Designing a minibinder against isochorismatase

How can a small helical protein grip a surface where greasy side chains lie among polar and charged ones? This site on isochorismatase spans a helix and a neighboring loop, mixing leucines with asparagines, serines, arginines and acidic residues. Covering the leucines is favorable, but polar groups that lose their water in the process need new partners.

Target sequence: MRKALLLIDIQKTFRDGSWGGRNNDAAENNASRLLASFREHGDLVIHVQHKSQNPNSRFYVKNEGVGFQDSVLPLDGEQLISKSVNSAFIGTHLQDYLEENGVSTLVIAGLTTPHYVSTTTRMASNLGYKTYLVEDATASFALQNHQGKTFSPQDVQEISLATLHDEFAVIVSTDDVIKHYHQLN

Starting binder sequence: MKLYVDSPESAVELRRLLRESKADWERNKDTDGAAAVLNRLYVAARKAGFTGSLRQLRELIDAA

Folding the sequences together gives this model.
């Protein structure tokens, strides 16, 4: 059975300053390290891109912000998945692609931990994939609750990972993935 | 040194990319930033006609 790297929404808008403060400045470098490792091993890499037809969206299809960040640019032959909702599985060919390629294990990285990453991770687990979430290849922005209280980026990150740990994913570091690559079955 | 390209034009372009990336590679090759440099170079190299692997590209930029 094969494993695949799923890179979620590592797009330029997340670095344009419009999202506010963020934890983990190294997330994209770590995603690049995962990408290089999977390319070297000949395992599957899947690039997920969020796109919107709403001109007011930071993910609007005509905006530069919709583009992939340079550190994780896709190669020809690597699968691209475009989505318009939080889950990479909804309205896309992702599940069919994984089944066609005999994938049973997903290694997930990308942006942002509480929303796009969390939704896709939970769904991958529910669909029966062995799911690893790479904590230091994800990041969170500050969030404000419905009463106006602001939670720091680090608090959002830690709570998001806690809700995923042991229920939906094995939480790992980038170093764990690279050092124990052949053990991620 | 084999360049893993199919034309003299691709060889010229690949050598240019390697020269342009060498300083950035040397600054980053022993850091967590090394992979980002290699991945960016790999995309550009493939567009220029490079047919080798990422490992082969690392060997080329090390030798450049």

The structures and binding effects described here may be plausible, but all are computed rather than measured. Each round mutates the template, meaning the best design so far.

1. What happens with G to L at position 33 and L to I at position 54, where the binder's G33 grazes target N29 and its L54, in helix 3, rests on target A36? Predicted binding is weaker, and the template stays. L33 still only grazes N29, I54 reaches target A36, R39 and E40, and binder A35 loses its packing on target S32. That loss may matter, although new hydrogen bonds form nearby and neither mutation is tested alone here.

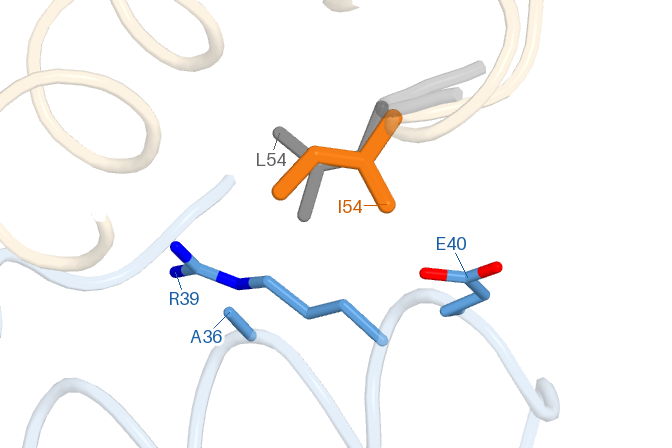
L to I at position 54, with the old side chain gray, the new one orange, and target A36, R39 and E40 blue. These views use one predicted model apiece and draw its polar contacts as dashes; a bond that most other predictions lack is treated as absent in the text.

2. Does D to N at position 30 matter, given that this binder loop residue has no lasting contact with the target? Predicted affinity is essentially unchanged, so the mutation is not kept. The asparagine finds no partner either, which suggests that the charge here counts for little.

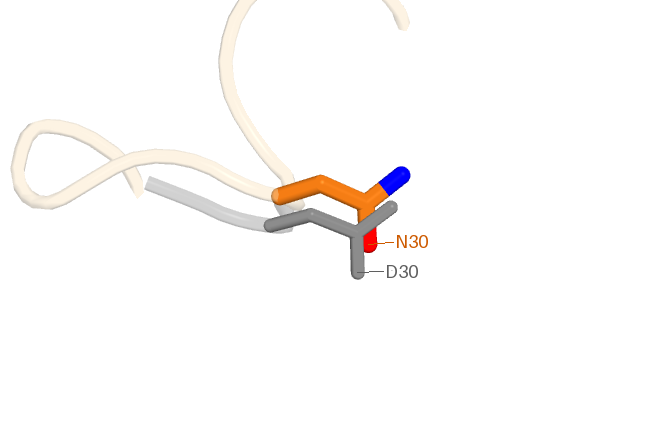
D to N at position 30, with no target residue near enough to draw.

3. In binder helix 2, A35 lies against target S32 and R33, and R46 against target L75. What follows from A to L at position 35 with R to N at position 46? The modelled interface deteriorates sharply, and both are dropped. No reliable binding arrangement emerges. Leucine may crowd the target helix, or asparagine may cover L75 poorly.

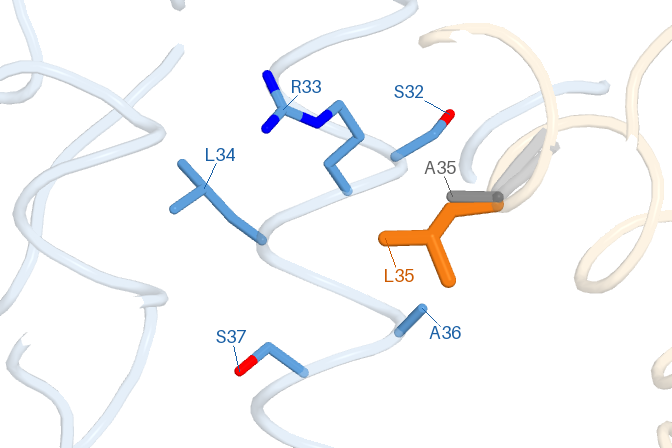
A to L at position 35, overlaid on the template's pose beside target S32, R33 and A36.

4. Binder A36 touches target S71, and binder R40 touches target D70. How does the design fare with A to Y at position 36 and R to E at position 40? It is a poorer predicted binder and is set aside. Y36 meets D70 and S71, but the new glutamate has no steady partner, and binder V43 loses target L73. Placing an acid near D70 may be unfavorable, or the tyrosine's bulk may disturb the packing.

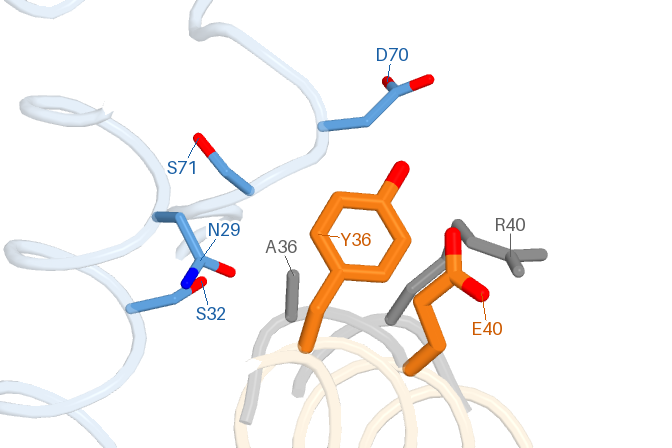
A to Y at position 36 and R to E at position 40, with target N29, S32, D70 and S71.

5. What about A to S at position 35 with R to D at position 55, where the alanine sits on target S32 and R33 and the arginine just brushes target E40? Predicted affinity falls steeply, leaving the template in place. The binder shifts: its S35 hydrogen-bonds to target N29, its N39 loses the backbone of target S32, and its D32 nears the like-charged target D25. Serine may favor this other alignment, while the aspartate at 55 may be repelled by E40.

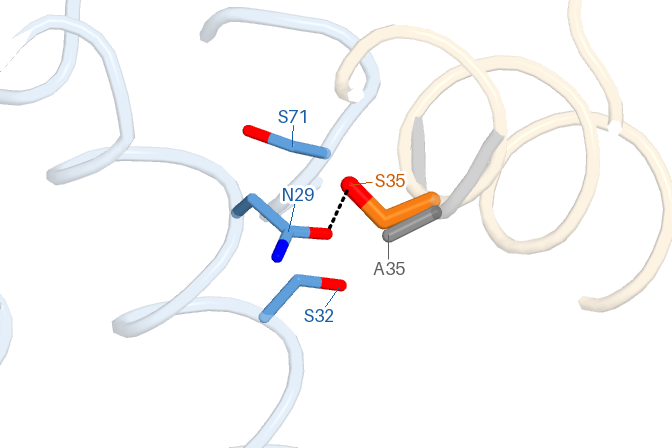
A to S at position 35, with the old binder laid onto the new pose near target N29, S32 and S71.

6. Binder R46 leans on target L75. What does Y in its place do, that is, R to Y at position 46 alone? The modelled interaction gets much weaker, and arginine stays. The variant has no convincing placement on the target. A broad, rigid ring may not fit where the flexible arginine does.

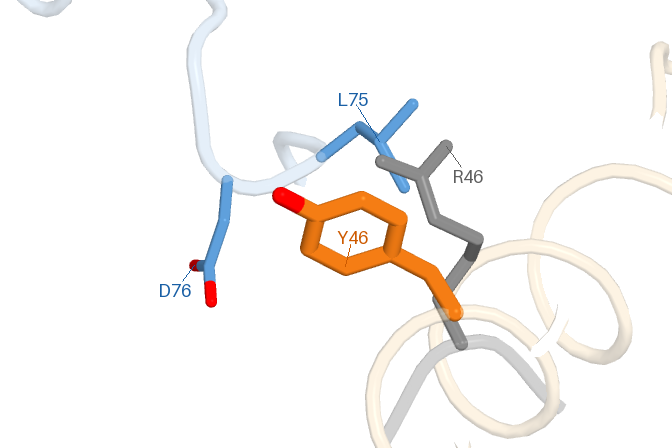
R to Y at position 46, with target L75 and D76.

7. The binder's loop residue D32 lies against target R33. What is the effect of D to N at position 32? Predicted binding is stronger, and this variant becomes the template. N32 only skims target N29, N30 and R33, but target S32 gains hydrogen bonds from binder N39 and the backbone of binder A35 and A36. Although an acid beside an arginine looks attractive, removing the charge seems to let helix 2 settle better.

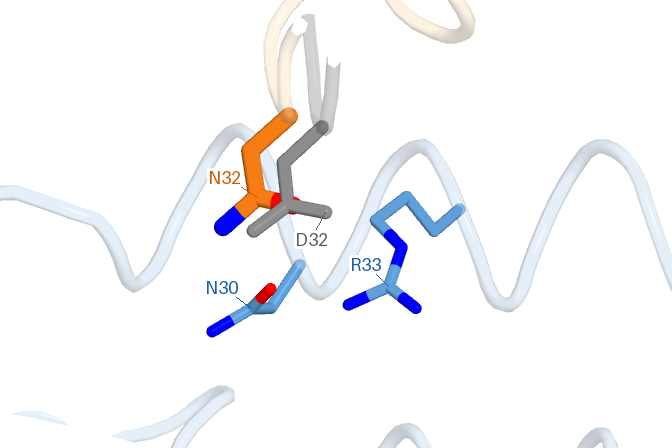
D to N at position 32, with target N30 and R33.

8. Binder L54 now contacts target A36 and E40. What comes of L to I at position 54 by itself? Predicted affinity holds about level, so leucine remains. Isoleucine adds a contact with target R39, but these equally sized hydrophobic residues apparently serve about equally well.

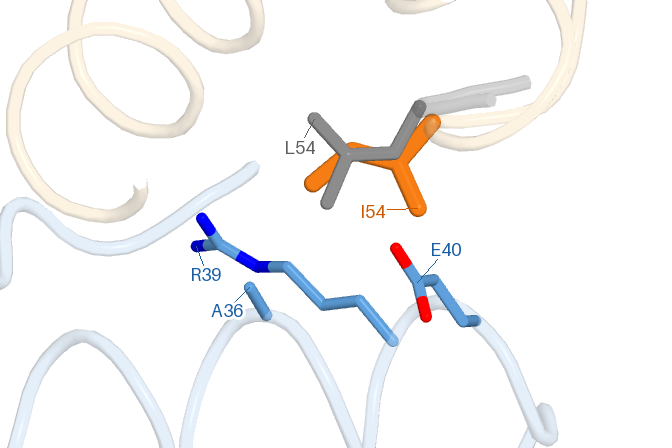
L to I at position 54, beside target A36, R39 and E40.

9. How do S to A at position 10, D to N at position 30 and L to I at position 54 combine, when only the leucine touches the target, at A36 and E40? The modelled interface deteriorates, and none is carried forward. Positions 10 and 30 stay out of contact, I54 adds target R39, and binder R55 gains a salt bridge to target E40. These contacts do not explain the decline.

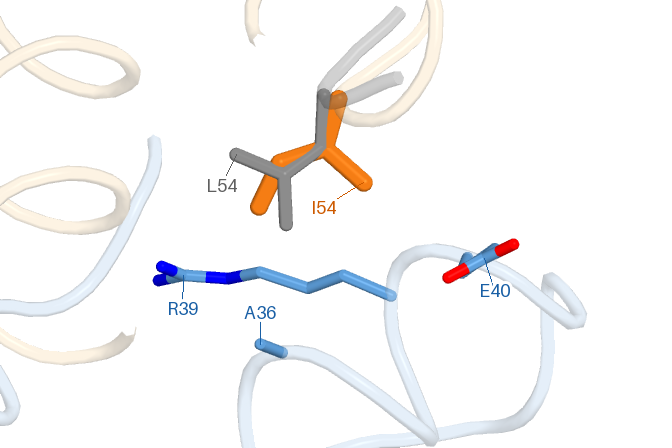
L to I at position 54, near target A36, R39 and E40.

10. Binder F50 sits in a loop without steady target contact, while L54 meets target A36 and E40. What results from F to Y at position 50 with L to I at position 54? Predicted affinity rises, and both enter the template. I54 again adds target R39, binder N32 hydrogen-bonds to target N30, and binder N39 gains packing on target A36. Comparison with round 8 points to the tyrosine, at least alongside I54. Since Y50 makes no steady contact either, its effect is probably indirect.

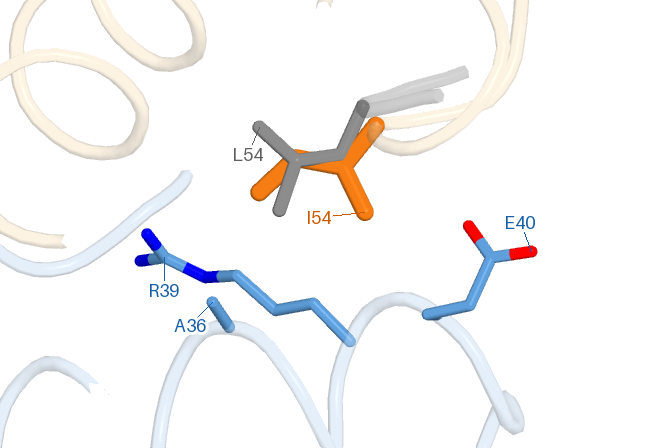
L to I at position 54, shown with target A36, R39 and E40.

11. What happens with D to I at position 6, S to A at position 10 and I to F at position 54, where the first two lie off the interface and I54 sits on target A36, R39 and E40? Predicted binding is far weaker, and the template stands. No dependable bound structure is found. Phenylalanine may be too large for this spot, or the other mutations may unsettle the binder's fold.

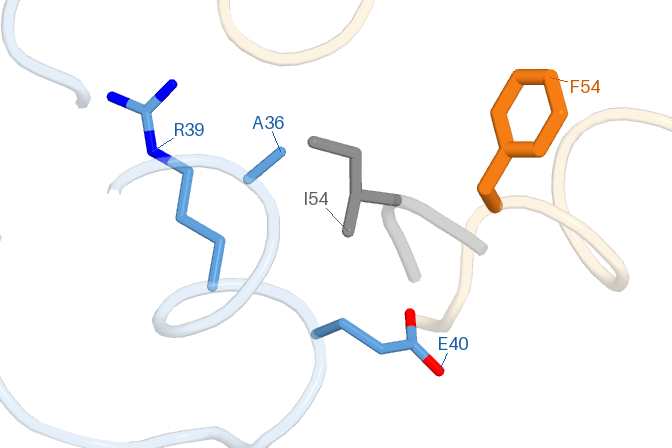
I to F at position 54, overlaid on the template's pose with target A36, R39 and E40.

12. Binder A35 nestles against target S32 and R33, R46 covers target L75, and R55 forms a salt bridge and a backbone hydrogen bond with target E40. What follows from A to I at position 35, R to M at position 46 and R to V at position 55? The variant is a much poorer predicted binder and is discarded. It cannot be placed with confidence. Crowding at 35 and loss of the salt bridge are both plausible causes, but the three mutations cannot be separated.

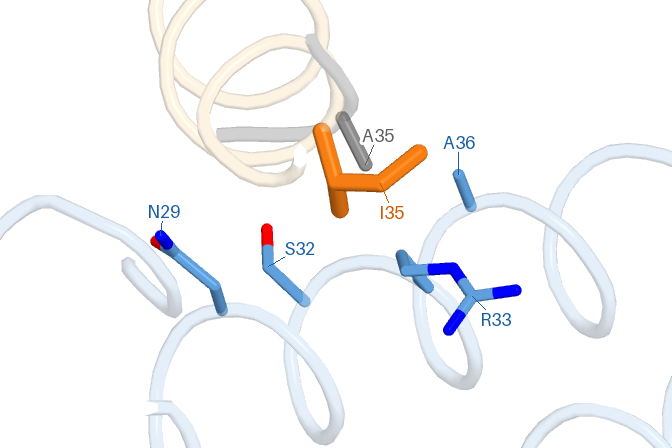
A to I at position 35, overlaid on the template's pose with target N29, S32, R33 and A36.

13. Binder R40 touches target D70, Y42 touches target R39 and L75, and R46 also touches L75. How does the design respond to R to Y at position 40, Y to F at position 42 and R to I at position 46? The modelled interface improves, and all three join the template. Y40 keeps D70 and adds target L73, while F42 and I46 retain their predecessors' partners. Together they probably give the loop's leucines a more hydrophobic cover, with compact isoleucine perhaps fitting where tyrosine does not.

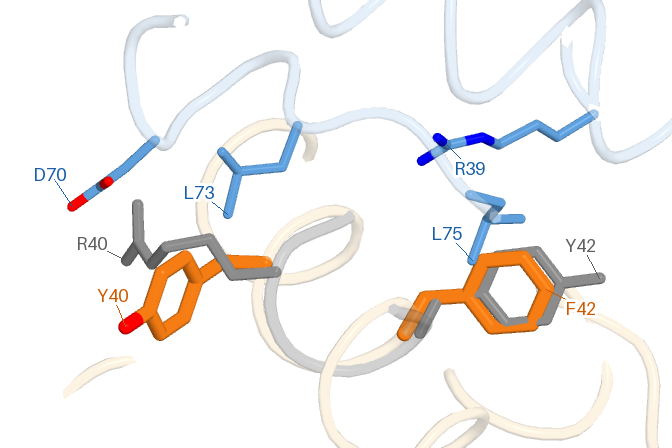
Y to F at position 42 and R to Y at position 40, with target R39, D70, L73 and L75.

14. Binder N32 brushes target A26, N29, N30 and R33, V43 sits on target L73 and L75, and I54 on target A36, R39 and E40. What comes of N to S at position 32, V to T at position 43 and I to V at position 54? Predicted affinity falls a long way, and none is kept. The complex has no well-defined arrangement. Threonine may push a hydroxyl against the two leucines, and the shorter residues at 32 and 54 may also contribute.

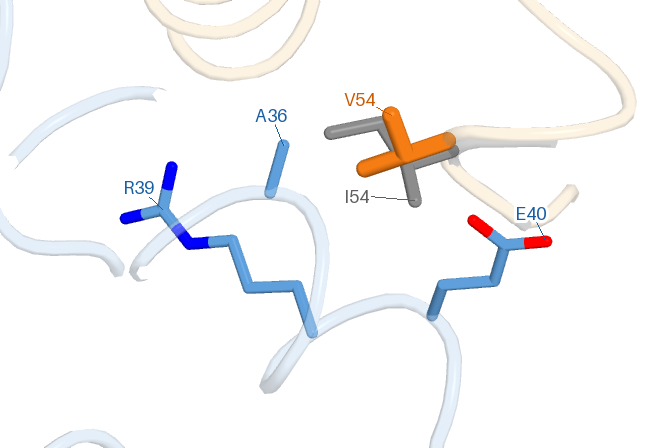
I to V at position 54, overlaid on the template's pose with target A36, R39 and E40.

15. Binder N39 hydrogen-bonds to target S32 and R39 and lies against target L35 and A36. What does N to V at position 39 do? The modelled interaction gets far weaker, so asparagine stays. No trustworthy binding mode remains. Valine's side chain cannot form hydrogen bonds, which likely leaves the target's polar groups here without a partner.

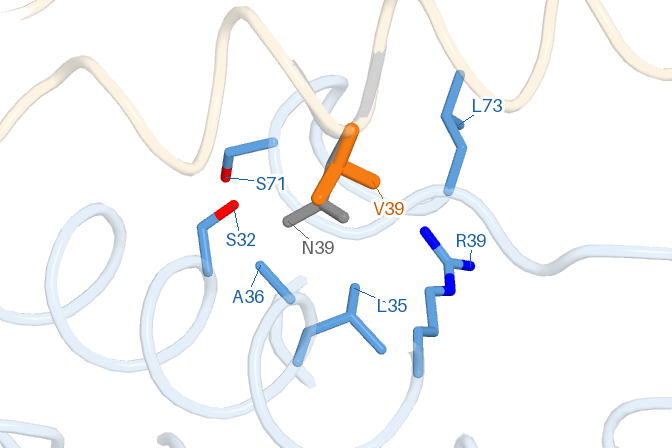
N to V at position 39, overlaid on the template's pose with target S32, L35, A36 and R39.

The best design overall is the template from round 13, which also carries the mutations of rounds 7 and 10. It is a far better predicted binder than the starting design, and its interface is modelled with confidence.

Final binder sequence: MKLYVDSPESAVELRRLLRESKADWERNKDTNGAAAVLNYLFVAAIKAGYTGSIRQLRELIDAA

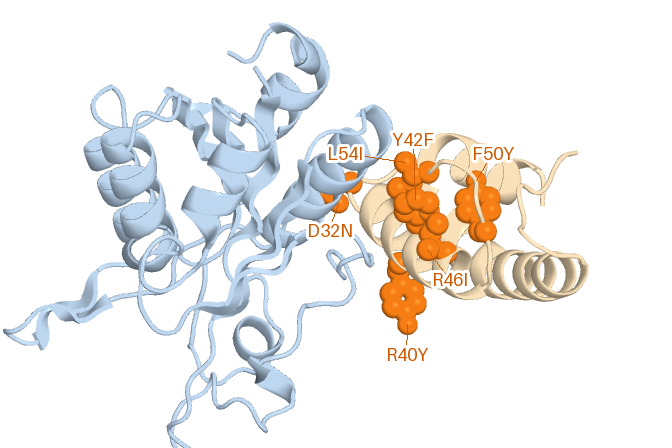
The final complex, with the target pale blue, the binder pale orange, and side chains that differ from the start as orange spheres.

The predictions favor a binder whose helix 2 offers a polar center beside a hydrophobic patch. At the center, binder N39 hydrogen-bonds to target S32 and R39, and small alanines at binder positions 35 and 36 let the backbone reach S32. The patch of binder Y40, F42, V43 and I46 covers target L73 and L75. Helix 3 contributes leucine or isoleucine at 54 against target A36, and arginine at 55 beside target E40. In the binder's loops, the predictions prefer neutral asparagine to aspartate at 32 and, alongside I54, tyrosine at 50.

They argue most directly against valine at binder position 39 and tyrosine at 46. With less certainty, because these mutations come only in combinations, they also disfavor replacing the alanine at 35, bulk at 36, acids at 40 or 55, a polar residue at 43, and a larger or smaller side chain at 54.